Q: The target is 5' nucleotidase, deoxy (pyrimidine), type C protein (NT5C) from Micromonosporaceae.

Target sequence: MKPVWLLDVDGVINAFRAGWWHTRPCIVQVWSATDAYDYRIRYEPRLVEAVRAVHHQGLAEVTWCTTWCSDAEALEEALGLPELPRAFTAPVKGADACTAKIEAARRVVASGRPLVWTDDVEVGHHAGECADWTAAGKALTIAPDESRGLRPGQVRRILAFLTGEPAPPFRAGGRAPRHVA

Starting nanobody: QVQLVESVGGLVQPGDSLRLSCAASGPYFGRLDMAWFRQVPGKEREFVSHITVHGLAFYADSVEGRFTISRDSAKRTVYLQMNTLAPEDTAAYYCAARFHIPGGIGVPHLYASWGQGTLVTVSS

In silico complex, binder last:
Amino acid sequence: MKPVWLLDVDGVINAFRAGWWHTRPCIVQVWSATDAYDYRIRYEPRLVEAVRAVHHQGLAEVTWCTTWCSDAEALEEALGLPELPRAFTAPVKGADACTAKIEAARRVVASGRPLVWTDDVEVGHHAGECADWTAAGKALTIAPDESRGLRPGQVRRILAFLTGEPAPPFRAGGRAPRHVA
Amino acid sequence: QVQLVESVGGLVQPGDSLRLSCAASGPYFGRLDMAWFRQVPGKEREFVSHITVHGLAFYADSVEGRFTISRDSAKRTVYLQMNTLAPEDTAAYYCAARFHIPGGIGVPHLYASWGQGTLVTVSS
């Protein structure tokens, strides 16, 4: 069955020091109608390229699992991503978003689909469950450092989990990874 | 549903230190960004400091180097250590909270919960 990658934005893609190997991140402005605020999104373009490649190659169903779901169209346009499924369709805030995120992860595991879950806050709050899923071979769960987001080694772990094969290293200061399964 | 309760402020002399605390109700502290704002009557609320759910701290230029924000997950409490206080620091200090988002530091409408405020007076 096709894996699901539950993908958060804040602290995962969007991070103050998102650039890999201390390079400058790319910066875009994204209007959030939900928050009535124009957010500065800082991201590593090679990370977004990897996400796009996973989606286009059908390696996983990449699914927004984030409070950005209600503003996802603006975010997708700014990042050059296609329309991706949303884990929740109605605006979800605060405590309800926390519940919705873990419930989405649990639904994926219960369905028998392999799970990738990247969330800088919620993975840590569910560490026991995540450890059980990981030990059973059902999931890869990653809580990135919020100031950096997903790092090259973590993306390689995701690609290896999805493909069943080692992923080649990313090059410092260089190009998109040459091996994205 | 997050309620915020600030410590009692105080009257202090220039150069003194004071530590404010803010306790958050409920089980969500580990998901919250916490901040301090201050307000002088007749002026707009001013950003002072912000600490993310993971402990990354931000400061207004006017307080950087003098104030330190910290958090204690076990006590569900955020602190503001205010050193080298000056008469210009006299204000009502407000604790604020929001579920973690990146950016928007110090933008008041992005914080969903607010304390009632506590007065800090630095005598001239």
């Amino acid at each position: 069955m096709k894996p699901v990658w539950l993908l958060d934005v804040d602290g995962v893609i969007n991070a103050f020091r998102a650039g890999w190997w201390h390079t400058r991140p790319c910066i875009v402005q994204v209007w959030s109608a939900t928050d009535a605020y124009d957010y500065r999104i800082r991201y590593e373009p090679r990370l977004v390229e990897a996400v796009r490649a996973v989606h286009h190659q059908g390696l996983a169903e990449v699914t927004w699992c984030t409070t950005w779901c209600s503003d996802a169209e603006a975010l997708e346009e700014a990042l050059g991503l296609p329309e991706l499924p949303r884990a929740f369709t109605a605006p979800v805030k605060g405590a309800d978003a926390c519940t919705a995120k873990i419930e989405a992860a649990r639904r994926v595991v219960a369905s028998g689909r392999p799970l990738v879950w990247t969330d800088d806050v919620e993975v840590g709050h569910h560490a026991g469950e995540c450890a059980d899923w990981t030990a059973a071979g059902k999931a890869l769960t990653i809580a990135p450092d919020e100031s950096r987001g997903l790092r090259p080694g973590q993306v390689r772990r995701i690609l290896a989990f999805l493909t069943g094969e080692p992923a080649p290293p990313f090059r410092a200061g260089g190009r998109a990874p040459r091996h994205v399964a | 549903q997050v309620q915020l309760v600030e410590s009692v402020g105080g009257l202090v002399q220039p150069g003194d230190s004071l530590r404010l605390s803010c306790a958050a109700s409920g089980p969500y502290f580990g998901r919250l960004d916490m901040a301090w704002f201050r307000q002088v009557p007749g002026k707009e609320r001013e950003f002072v400091s912000h600490i993310t759910v993971h402990g990354l701290a931000f400061y207004a230029d006017s307080v950087e180097g003098r104030f330190t924000i910290s958090r204690d997950s076990a006590k569900r409490t955020v602190y503001l250590q205010m050193n080298t206080l000056a008469p210009e620091d006299t204000a009502a200090y407000y604790c604020a909270a929001r579920f973690h988002i990146p950016g928007g530091i110090g933008v008041p409408h992005l914080y969903a919960s607010w304390g009632q405020g506590t007065l800090v007076t630095v005598s001239s």

A: All structures and binding outcomes here are predicted, not measured.

Q: With each chain numbered sequentially, what does R31T do in the binder's CDR1?

A: Arg31 forms a salt bridge with target Glu122 and rests against Cys98, Val121 and His125. The variant ranks far lower, with no reliable placement on the target. Threonine probably lacks the reach and charge this site needs.

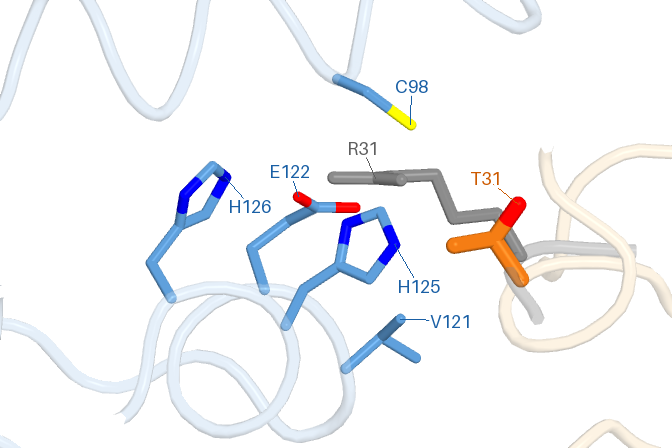
R31T near target Cys98, Val121, Glu122 and His125, with the old side chain gray, the new one orange and target residues blue. Dashes in these pictures mark polar contacts in a single prediction; the text follows the consensus of the predictions, so the two can differ.

Q: What about R31I with L56R?

A: This replaces the same arginine, plus CDR2's Leu56, which grazes target Glu146. The pair is a large predicted loss, and its position is uncertain. Losing the salt bridge could explain both Arg31 trials, though L56R's share is unknown.

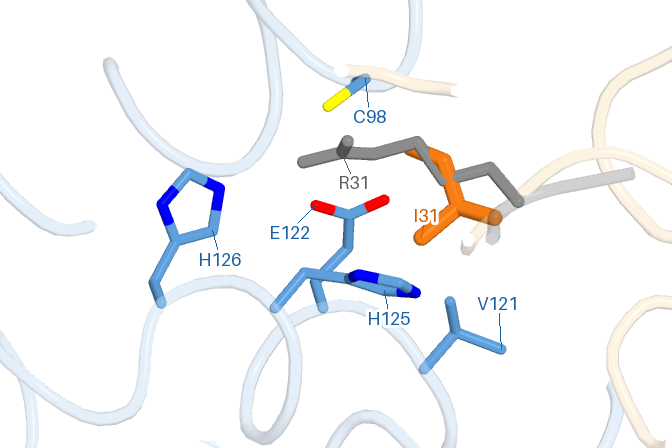
R31I beside target Cys98, Val121, Glu122 and His125.

Q: How does G104R fare in CDR3?

A: Gly104 only brushes target Tyr37. Arginine ranks worse, so the starting design remains the current lead. No dependable complex emerges to show why.

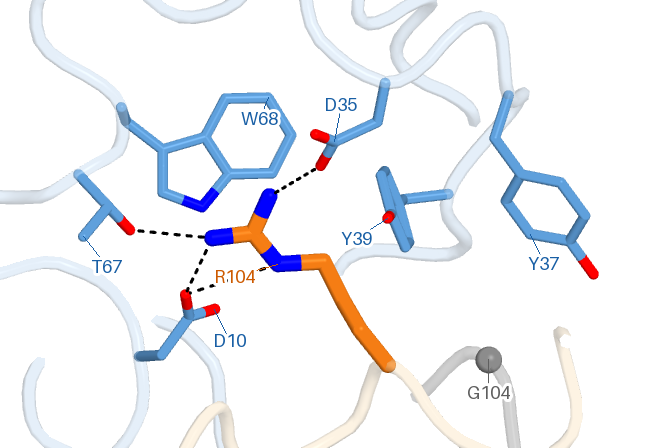
G104R with target Asp10, Asp35, Tyr37 and Tyr39.

Q: And H54Y together with I101R?

A: In CDR2, His54 hydrogen-bonds to target Asp120 and touches Val121 and Glu146; in CDR3, Ile101 lies against target Tyr39. The pair ranks higher and becomes the current lead.

Tyr54 keeps the bonds to Asp120, while Arg101 forms salt bridges with target Asp10 and Asp35 and contacts Tyr39 and Trp68. Binder Thr52 and His100 lose their hydrogen bonds to target Glu146. The new charge pairing may outweigh that cost, but neither substitution is tested alone.

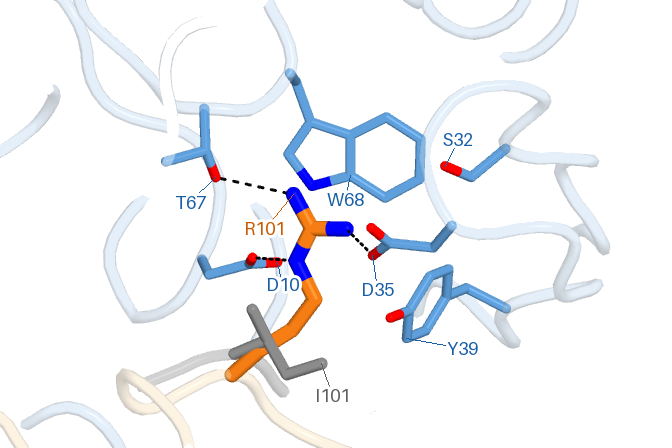
I101R among target Asp10, Asp35, Tyr39 and Trp68.

Q: What happens with P102I?

A: Pro102, in CDR3, sits against target Asp10. The substitution is expected to enhance affinity greatly and is carried forward.

Ile102 retains that contact and extends to target Asn14 and Phe16. Binder Thr52 also meets Phe16 and recovers its bond to Glu146, although binder Tyr54 loses its bond to the Asp120 side chain. The larger, branched hydrocarbon probably fills this patch more fully than proline.

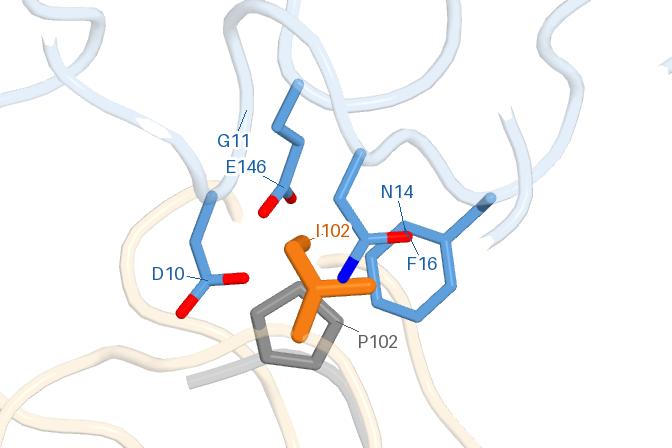
P102I beside target Asp10, Asn14 and Phe16.

Q: What comes of I102H plus G104Y?

A: Ile102 covers target Asp10, Asn14 and Phe16, while Gly104 skims target Tyr37 and Tyr39. The combination is computed to be unfavorable.

The nanobody docks differently, with His102 hydrogen-bonding to target Ser32, Thr67 and Asp71, and Tyr104 to target Glu122. These bonds apparently do not make up for the previous fit, and either substitution could drive the shift.

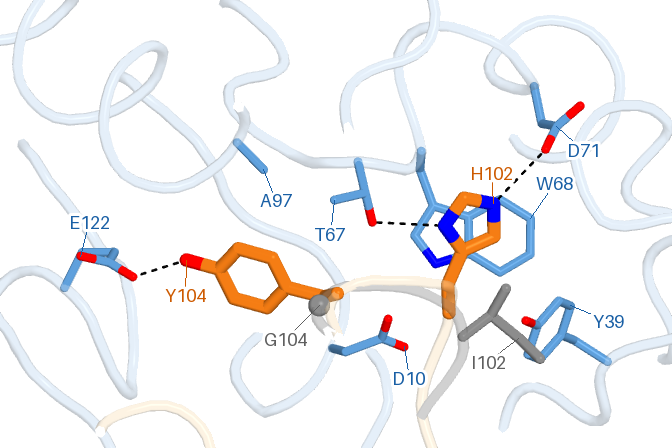
I102H and G104Y, with the old binder overlaid on the new pose, near target Asp10, Thr67, Asp71 and Glu122.

Q: How about Y54H with L56R?

A: Tyr54 hydrogen-bonds to the target backbone at Asp120 and Val121, and Leu56 now leans on target Phe16. The result is a predicted gain, making this the current lead.

The restored His54 bonds to Asp120's side chain, as does binder His100. Arg56 stays against Phe16 and adds a hydrogen bond to target Ser147, despite the like charge of target Arg17 nearby. A better polar network may be responsible, but the credit cannot be divided.

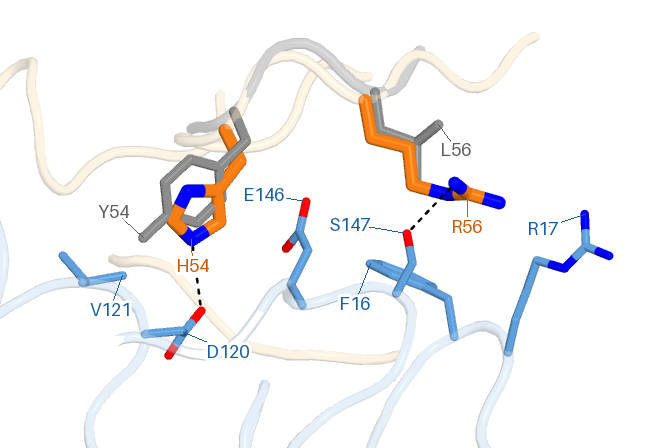
Y54H and L56R with target Phe16, Arg17, Asp120 and Ser147.

Q: What if I102G accompanies G104Y?

A: Ile102 now contacts target Asp10, Gly11, Asn14 and Phe16; Gly104 still hardly reaches the target. This design ranks far worse.

Tyr104 settles against target Tyr37 and Tyr39, but Gly102 makes little contact, and binder Thr52, Phe58 and Ile105 all leave target Phe16. Removing isoleucine plausibly undoes a hydrophobic cluster, though both trials that remove it also carry G104Y.

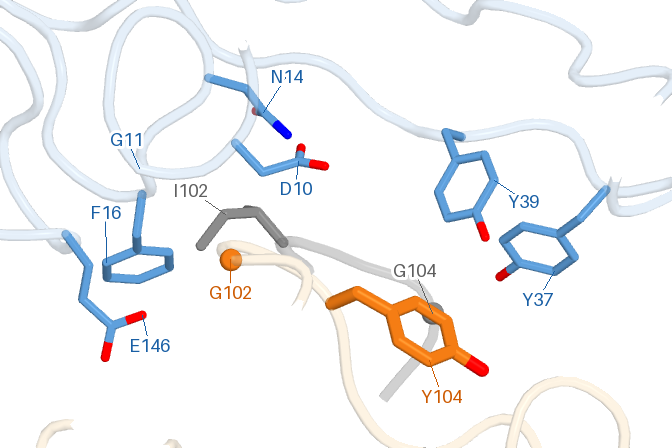
I102G and G104Y near target Asp10, Asn14, Phe16, Tyr37 and Tyr39.

Q: Where does R101Y with G104D land?

A: Arg101 pairs with target Asp35 and hydrogen-bonds to Tyr39, while Gly104 lies at the edge of target Tyr37 and Tyr39. The variant ranks lower.

Tyr101 touches target Asp10 and Tyr39, and Asp104 hydrogen-bonds to Tyr37, but the salt bridge disappears, along with binder His109's bond to the Asp35 backbone. Removing a positive charge and adding a negative one probably suits this acidic region poorly.

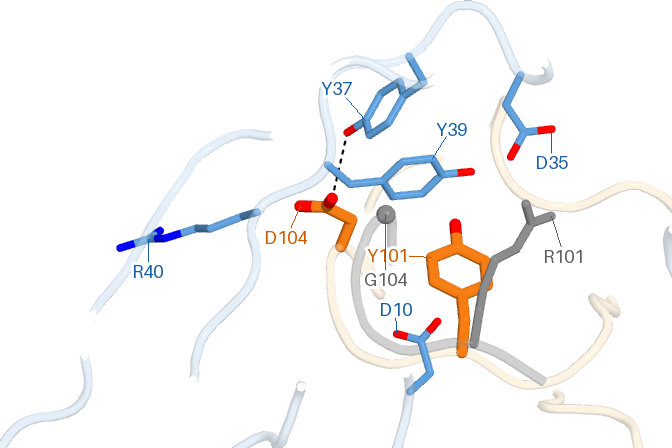
R101Y and G104D beside target Asp10, Asp35, Tyr37 and Tyr39.

Q: What does F99L do?

A: Phe99, in CDR3, lies across target Gly94, Ala95 and Cys98. The ranking is essentially unchanged, so the current lead stays. Leu99 contacts target Lys93 and Gly94, and binder Arg101 and Ile102 add interactions with target Asp10, which may offset losing the ring.

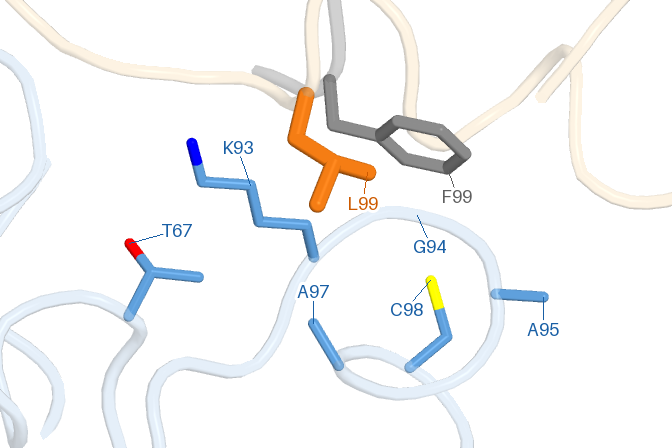
F99L with target Lys93, Gly94, Ala95 and Cys98.

Q: And V53K in CDR2?

A: Val53 makes only glancing contact with target Val121. Lysine is expected to reduce affinity. It actually sits more fully against Val121, so the contacts do not explain the result.

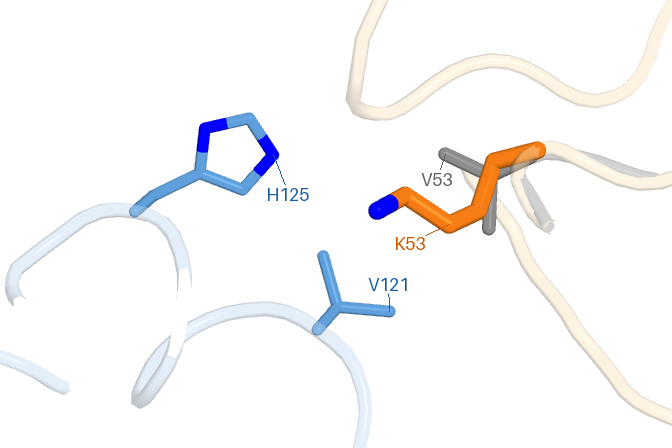
V53K near target Val121 and His125.

Q: How does T52D compare?

A: Thr52 touches target Phe16 and hydrogen-bonds to Glu146. Aspartate brings a predicted loss. It holds no consistent contact, while binder Phe58 leaves Phe16 and binder His100 loses its bond to target Asp120. Repulsion from Glu146 is a likely cause.

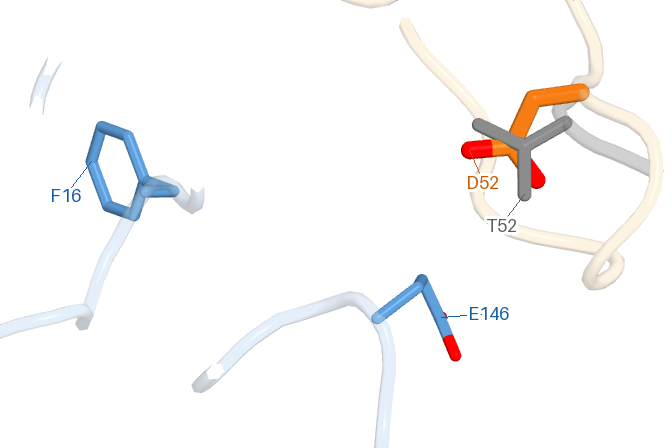
T52D beside target Phe16 and Glu146.

Q: What about R56L with H109K?

A: Arg56 contacts target Phe16 and Ser147 near Arg17; CDR3's His109 bonds to the target backbone at Asp35 and Ala36. The pair ranks about level with the current lead and is not kept.

Leu56 retains Phe16, shedding both the Ser147 bond and the like-charge encounter. Lys109 keeps the Ala36 bond and meets target Tyr37. These trades may cancel, suggesting that Arg56 is not essential.

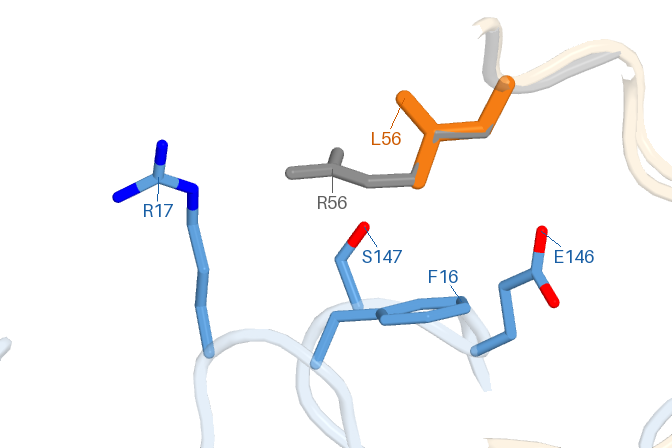
R56L with target Phe16, Arg17 and Ser147.

Q: What follows from V53T plus F99L?

A: Val53 grazes target Val121, and Phe99 covers target Gly94, Ala95 and Cys98. The change is computed to be roughly neutral and is not adopted. Thr53 remains peripheral and Leu99 touches only Gly94, so the aromatic ring seems dispensable.

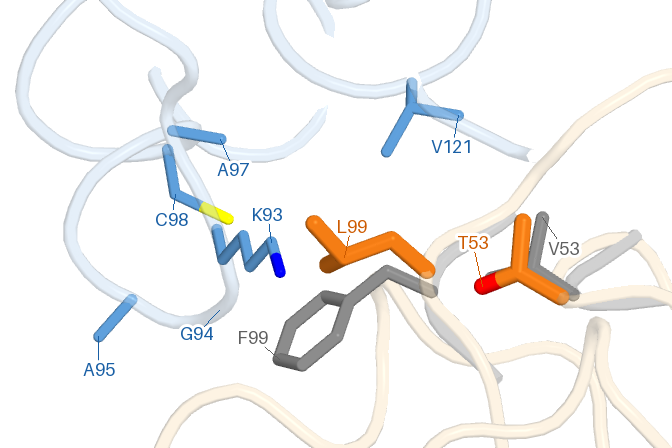
V53T and F99L near target Gly94, Ala95, Cys98 and Val121.

Q: And V107A?

A: Val107, in CDR3, rests on target Tyr37. The variant ranks about the same, and valine stays. Alanine still reaches Tyr37, so a methyl group may suffice.

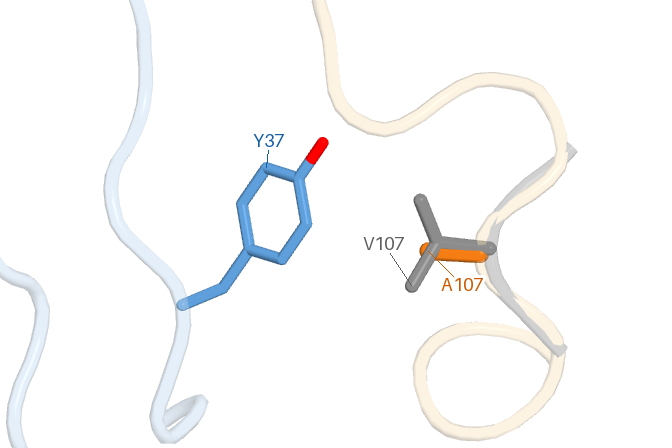
V107A beside target Tyr37.

Q: Which design ranks best overall?

A: The one carrying L56R, I101R and P102I, with His54 restored. Its predicted interface is confident, and it ranks far higher than the start.

Final sequence: QVQLVESVGGLVQPGDSLRLSCAASGPYFGRLDMAWFRQVPGKEREFVSHITVHGRAFYADSVEGRFTISRDSAKRTVYLQMNTLAPEDTAAYYCAARFHRIGGIGVPHLYASWGQGTLVTVSS

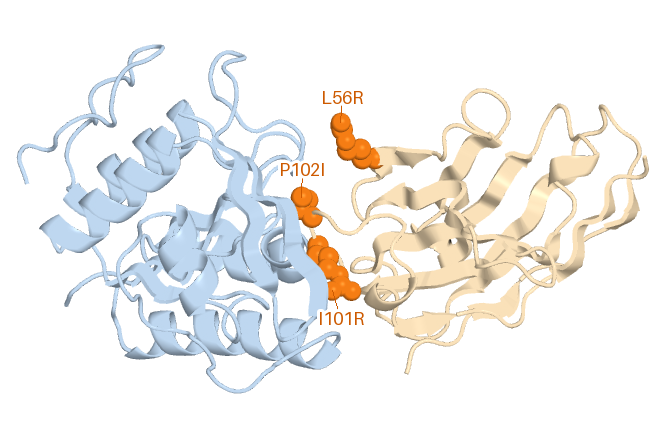
The whole final complex, with the target pale blue, the binder pale orange and side chains that differ from the start as orange spheres.

Q: What does this target want from a binder?

A: The predictions favor a branched hydrophobic residue at binder position 102, against target Asp10, Asn14 and Phe16; isoleucine there is the clearest single gain. They also favor matching the target's acidic groups: binder Arg31 with Glu122, and neutral Thr52 with Glu146. Binder Arg101 facing target Asp35 and binder His54 facing target Asp120 fit that pattern, though their support comes from paired substitutions.

Binder positions 99 and 107 tolerate smaller hydrophobic residues, and 56 and 109 appear adaptable when changed together. The predictions argue against shortening Arg31, or placing aspartate at 52 or lysine at 53. They also favor keeping Gly104, since every variant replacing it ranks lower, although only arginine is tested alone.